Engineer: A helix glutamate, flanked by alanines and paired with a binder arginine, marks this site on a Dabb family protein from Propionibacteriales.

The target sequence is MTAPHQAQPPLQHIVLLKFPQALTATDDAEMRAMVAGWPDAIGSMDELHFGGDLTGERTRGYQYLMFTVFADADTLASYVAHPAHQEFVAWLDARGCERLAFDYYLDESTRFA

The starting minibinder is SPAEFLSLVRAFAERLEEGDDAGARRYLRQAVRVAREMPDTKWSRFPQESIVELLRGALEAAQ

Co-folded model of the target and the binder:
Amino acid sequence: MTAPHQAQPPLQHIVLLKFPQALTATDDAEMRAMVAGWPDAIGSMDELHFGGDLTGERTRGYQYLMFTVFADADTLASYVAHPAHQEFVAWLDARGCERLAFDYYLDESTRFA
Amino acid sequence: SPAEFLSLVRAFAERLEEGDDAGARRYLRQAVRVAREMPDTKWSRFPQESIVELLRGALEAAQ
Repeated sequence: MTAPHQAQPPLQHIVLLKFPQALTATDDAEMRAMVAGWPDAIGSMDELHFGGDLTGERTRGYQYLMFTVFADADTLASYVAHPAHQEFVAWLDARGCERLAFDYYLDESTRFA
Repeated sequence: SPAEFLSLVRAFAERLEEGDDAGARRYLRQAVRVAREMPDTKWSRFPQESIVELLRGALEAAQ
């Protein structure tokens, strides 16, 4: 017995971060400490991973990747509008951070294994 | 708390920028204690520990 048509699949939202200069260790620590507070403050994320590239050799200057998954587009919109996220965006803007975002649904058309 | 941890990281950075190594070390010790009291996230066992290691390295490089 199959269920009726399901709600939309989860929405994957990846953002790469490019600073004009490598962050100092203390700036890096502050950035990560801000993100570490999001699970408690925002609470609507299915996944949150954040890290630096292993080599820096193939990233065209992007140094960090944030991987997030949301249940749907409304949940992503709530995250974007959330004050903790807005504070982080302001922190990035103050440091000249360029961003590259890439979104798609996690469904059978995008899953190959 | 995550807010307390962030405050301690910021305080550490301020002391280090001022050349106050003793003050930076004091805030590092407090950050370590707070990090140990914070729960793991479901995606990372100890994200706070990697943050603490960045601070520890910065303090050592300043000496």

How do they meet?

Analyst: The binder's first and third helices lie against the target helix carrying that glutamate, Glu30, while a binder loop reaches a neighboring strand. All structures and binding effects here are model predictions, and experiments might show otherwise.

Engineer: What does L54Q do? The binder's Leu54, in helix 3, rests against target Asp28 and Ala29.

Analyst: Predicted binding is about the same, so the parent sequence stays. Gln54 hydrogen-bonds to the target's Asp28, Arg32 and Ala25 backbone, and binder Ser50 gains a bond to Arg32. These bonds may only repay the cost of stripping water from polar groups.

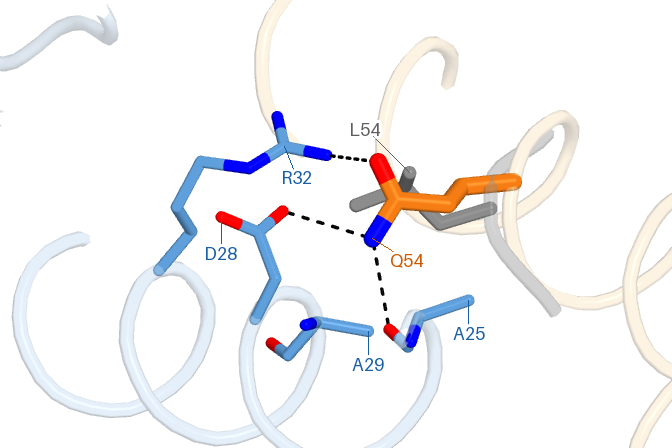
L54Q near target Ala25, Asp28, Ala29 and Arg32, with the old side chain gray, the new one orange and target residues blue. Here and below, any dashes link polar atoms that lie close in one sampled model; the description keeps to bonds found in a majority of the models.

Engineer: And R10I? Arg10, in helix 1, lies against target Glu30 and forms salt bridges with it and Glu87.

Analyst: That variant is far less likely to bind, by the model, which cannot place it reliably. Isoleucine is short and uncharged, so it probably leaves those glutamates without a partner.

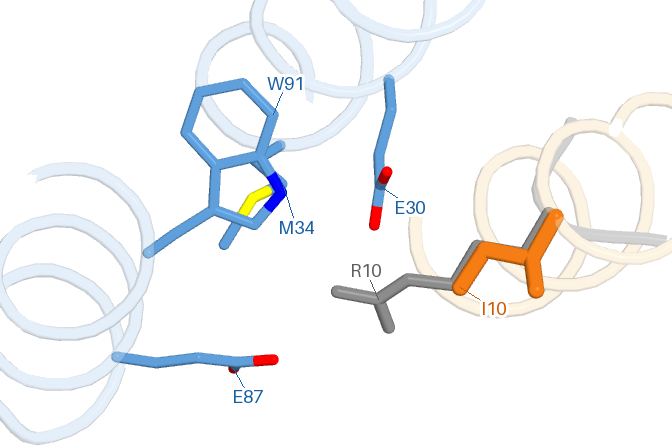
R10I laid onto the earlier pose, with target Glu30, Met34, Glu87 and Trp91.

Engineer: What about L54H, replacing the leucine that meets Asp28 and Ala29?

Analyst: It is expected to hurt. His54 only grazes target Ala25 and Asp28, suggesting that the flat ring gives up leucine's packing without offering glutamine's hydrogen bonds.

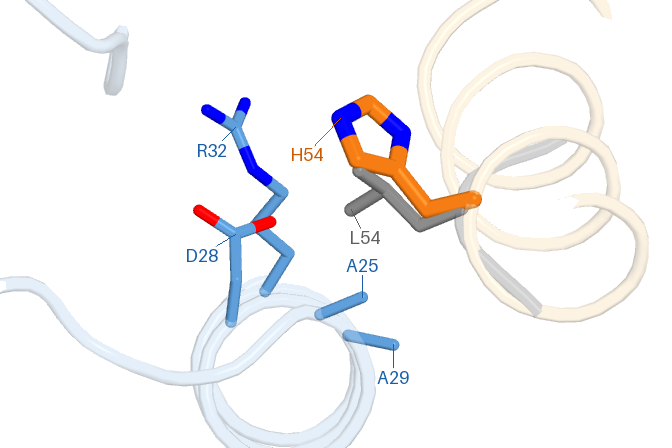
L54H beside target Ala25, Asp28, Ala29 and Arg32.

Engineer: How does E14R fare? Glu14, in helix 1, has no lasting contact with the target.

Analyst: It is predicted to bind better and becomes the parent sequence. Arg14 makes no lasting contact either, so contacts don't explain it. A positive charge may simply suit this acidic site better than a negative one.

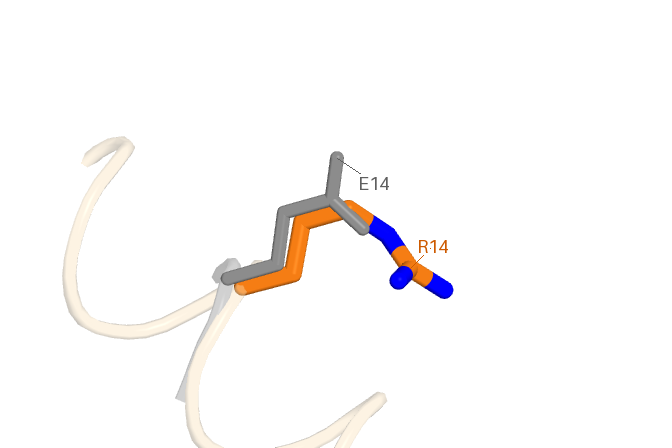
E14R, with no target residue close enough to draw.

Engineer: Consider V9L. Val9, in helix 1, sits against target Ala29, Glu30 and Ala33.

Analyst: That is a large predicted loss, with no dependable pose. Alanines let helices approach closely, and the longer leucine may prop them apart.

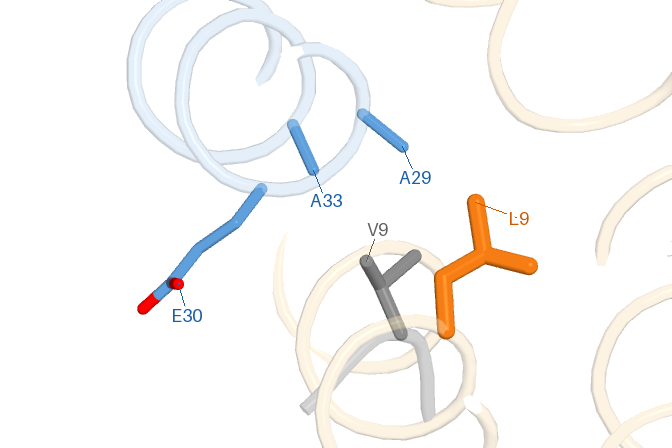
V9L laid onto the earlier pose, with target Ala29, Glu30 and Ala33.

Engineer: Further along that helix, Phe12 leans on target Thr26. What happens with F12L?

Analyst: The variant is predicted to bind far worse, and its placement is uncertain. Leucine keeps the hydrophobic character, so the ring's reach or flat shape probably matters.

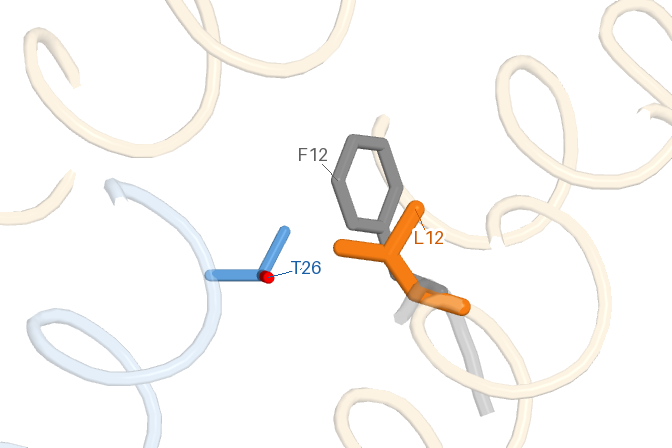
F12L laid onto the earlier pose, with target Thr26.

Engineer: And Q48H? Gln48, in helix 3, has no steady partner on the target.

Analyst: This replacement is expected to help, and it is carried forward. His48 has no steady partner either, while binder Lys42 loses a salt bridge to target Glu47 and binder Trp43 leaves target His49. The contacts offer no explanation for the gain.

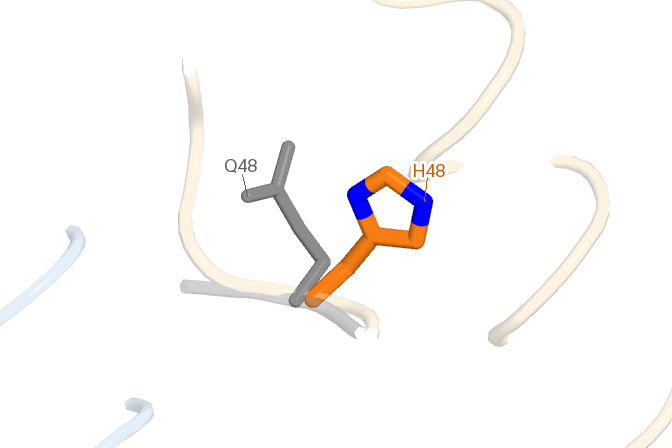
Q48H, with no target residue near enough to show.

Engineer: What does L54Q do in this parent sequence, where Leu54 touches just target Ala29?

Analyst: Here it is predicted to destabilize the complex. Gln54 hydrogen-bonds to the target's Asp28 and Ala25 backbone and lies against Asp28 and Ala29. Again, polar bonds appear to offer no advantage over leucine.

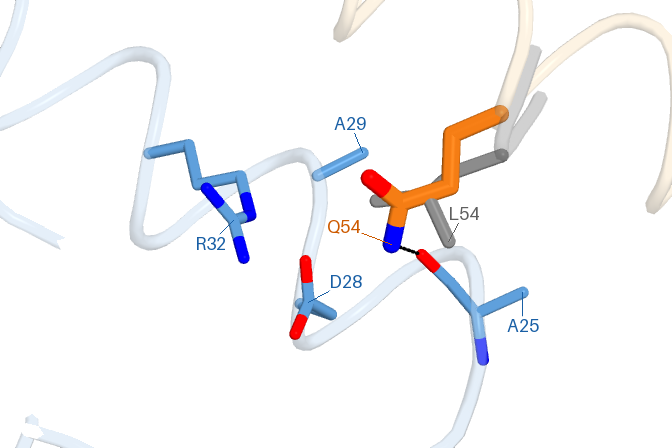
L54Q with target Ala25, Asp28, Ala29 and Arg32.

Engineer: And V9L with His48 in place? Val9 still meets target Ala29, Glu30 and Ala33.

Analyst: It is again much less likely to bind, by the model, and no reliable pose emerges. The repeat supports the idea that space here is tight.

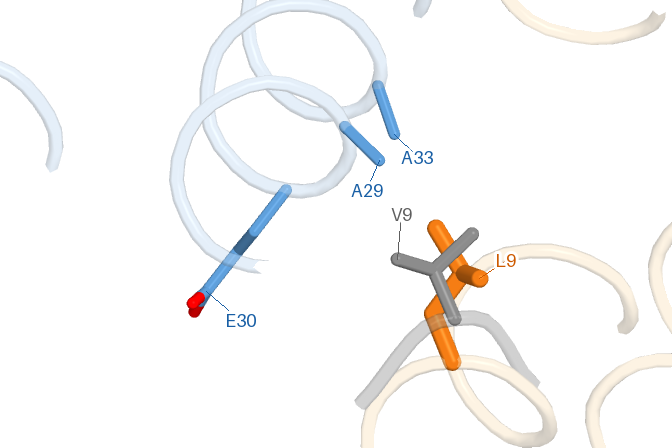
V9L superimposed on the earlier pose, beside target Ala29, Glu30 and Ala33.

Engineer: In the binder's loop, Ser44 makes no persistent target contact. What comes of S44Y?

Analyst: A predicted gain, so Tyr44 joins the parent sequence. It rests on target Asp40 and hydrogen-bonds to it, probably because tyrosine carries a hydroxyl much farther than serine can. That seems to outweigh binder Pro2 leaving target Gly37 and binder Pro47 leaving target Ala36.

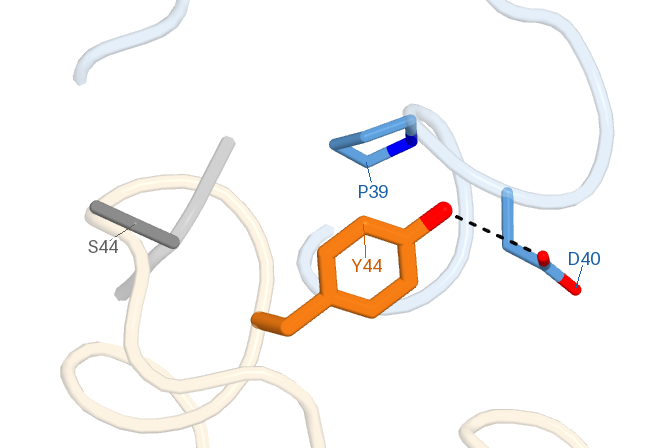
S44Y near target Pro39 and Asp40, with the old binder laid onto the new pose.

Engineer: How does L54Q fare alongside Tyr44? Leu54 still touches target Ala29.

Analyst: Now it is predicted to bind far worse. Yet Gln54 hydrogen-bonds to the target's Asp28, Arg32 and Ala25 backbone, and packs against Asp28 and Ala29. Similar bonds have accompanied no change, a loss and a large loss, so they don't explain the difference. The rest of the binder seems to set the cost.

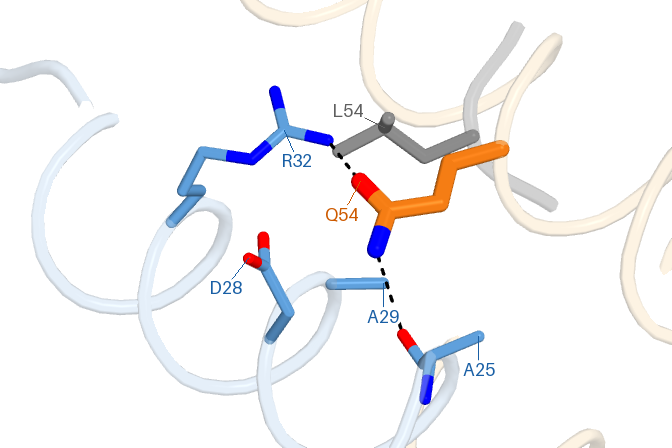
L54Q among target Ala25, Asp28, Ala29 and Arg32.

Engineer: What about F46E? Phe46, early in helix 3, has no regular contact with the target.

Analyst: It is predicted to stabilize the complex and is kept. Glu46 gains no regular contact, and binder Ile51 and Leu54 both lose touch with target Ala29. Glutamate often favors the start of a helix, but the contacts leave this result unexplained.

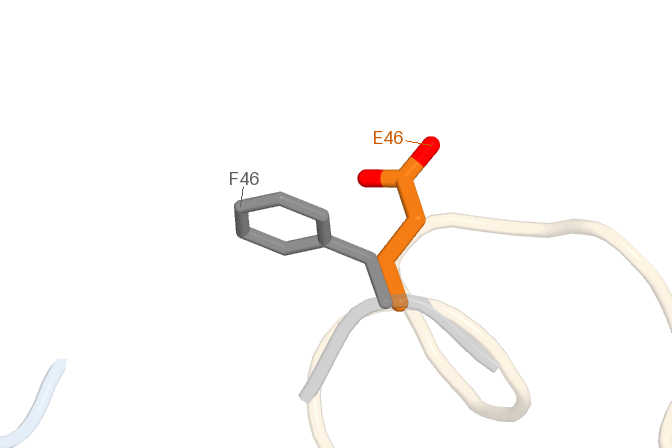
F46E, with no target residue within drawing range.

Engineer: The binder's His48 now rests on target Ala36. What does H48W do?

Analyst: It is expected to hurt badly. Trp48 still meets Ala36, and binder Pro2, Ile51 and Leu54 pick up target Gly37, Ala29 and Asp28, respectively. However, binder Val9 leaves Ala33, Trp43 leaves Pro39, and Lys42 loses the salt bridge it had regained with Glu47. The bulkier ring may shift the binder away from more valuable contacts.

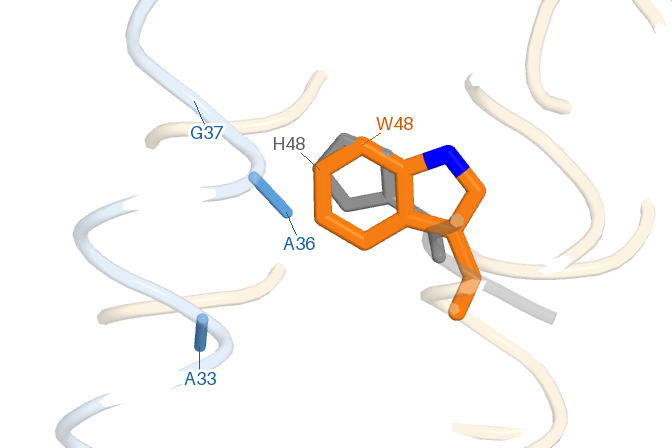
H48W beside target Ala33, Ala36 and Gly37.

Engineer: And A58M? Ala58, in helix 3, only brushes target Ala25.

Analyst: Predicted binding hardly changes, and the parent sequence keeps alanine. Met58 reaches target Ala25 and Thr26, but binder Phe12 loses Thr26, so one contact apparently substitutes for another.

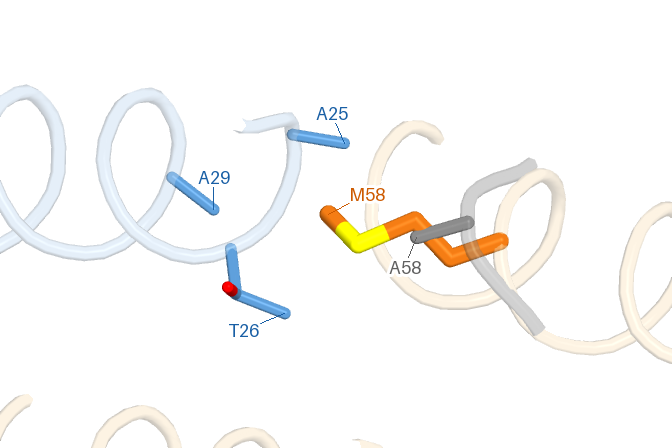
A58M with target Ala25, Thr26 and Ala29.

Engineer: Ile51, in the same helix, fits against target Arg32 and Ala33. What about I51Y?

Analyst: The predicted loss is large, and the model settles on no trustworthy pose. Tyrosine is probably too long for the gap between the helices.

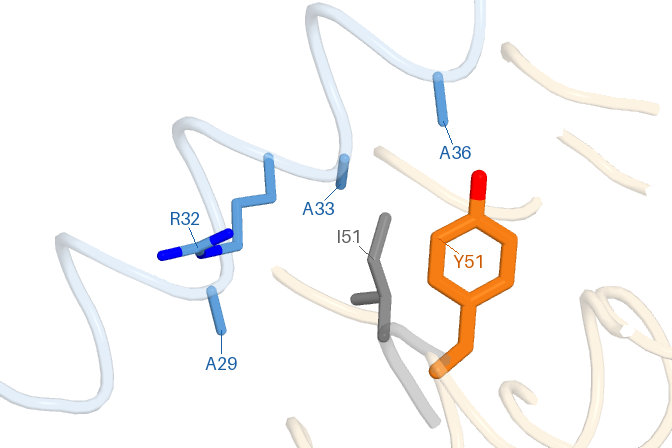
I51Y laid onto the earlier pose, with target Ala29, Arg32, Ala33 and Ala36.

Engineer: What does F12W do, where Phe12 meets target Thr26?

Analyst: It is predicted to bind much worse, with no clear placement. Since both smaller leucine and larger tryptophan fare poorly, the position seems to need phenylalanine's particular size and shape.

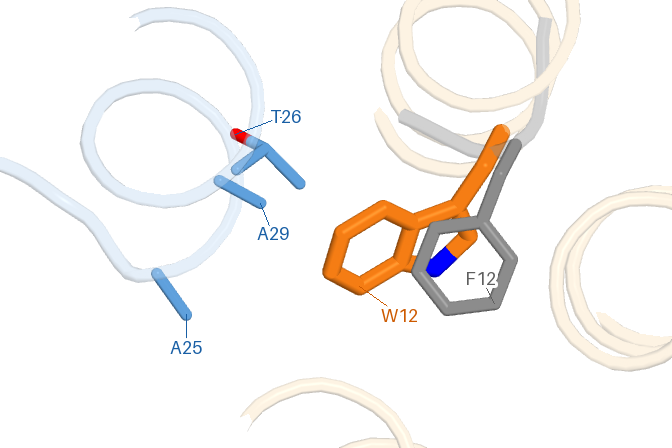
F12W laid onto the earlier pose, with target Ala25, Thr26 and Ala29.

Engineer: Which design comes out best overall?

Analyst: The one carrying E14R, Q48H, S44Y and F46E. It is predicted to bind far better than the start, and its modelled interface is confident.

Its sequence is SPAEFLSLVRAFARRLEEGDDAGARRYLRQAVRVAREMPDTKWYREPHESIVELLRGALEAAQ

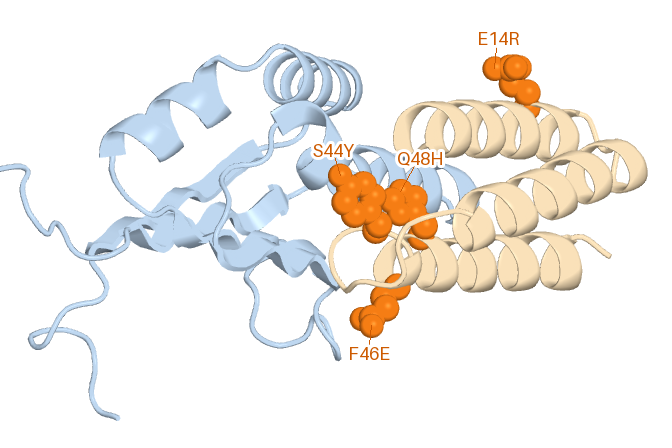
The final complex, with the target pale blue, the binder pale orange and side chains that differ from the start as orange spheres.

Engineer: So what does this target want from a binder?

Analyst: The predictions favor close hydrophobic packing along the target helix from Thr26 to Ala36. That means phenylalanine at binder position 12, compact valine at 9 and isoleucine at 51, supported by Phe5, Leu6 and Ala13. They also favor polar partners for the target's acids, with Arg10 bridging Glu30 and Glu87, and Tyr44 bonding to Asp40. Binder Lys42 and Trp43 meet target Glu47, though neither is varied here.

Arg14, Glu46 and His48 are preferred too, although none makes a steady target contact when introduced. The predictions argue against extra bulk at binder positions 9, 12, 48 and 51, shrinking Phe12, removing Arg10's charge, or trading Leu54 for a polar side chain, even one that adds hydrogen bonds.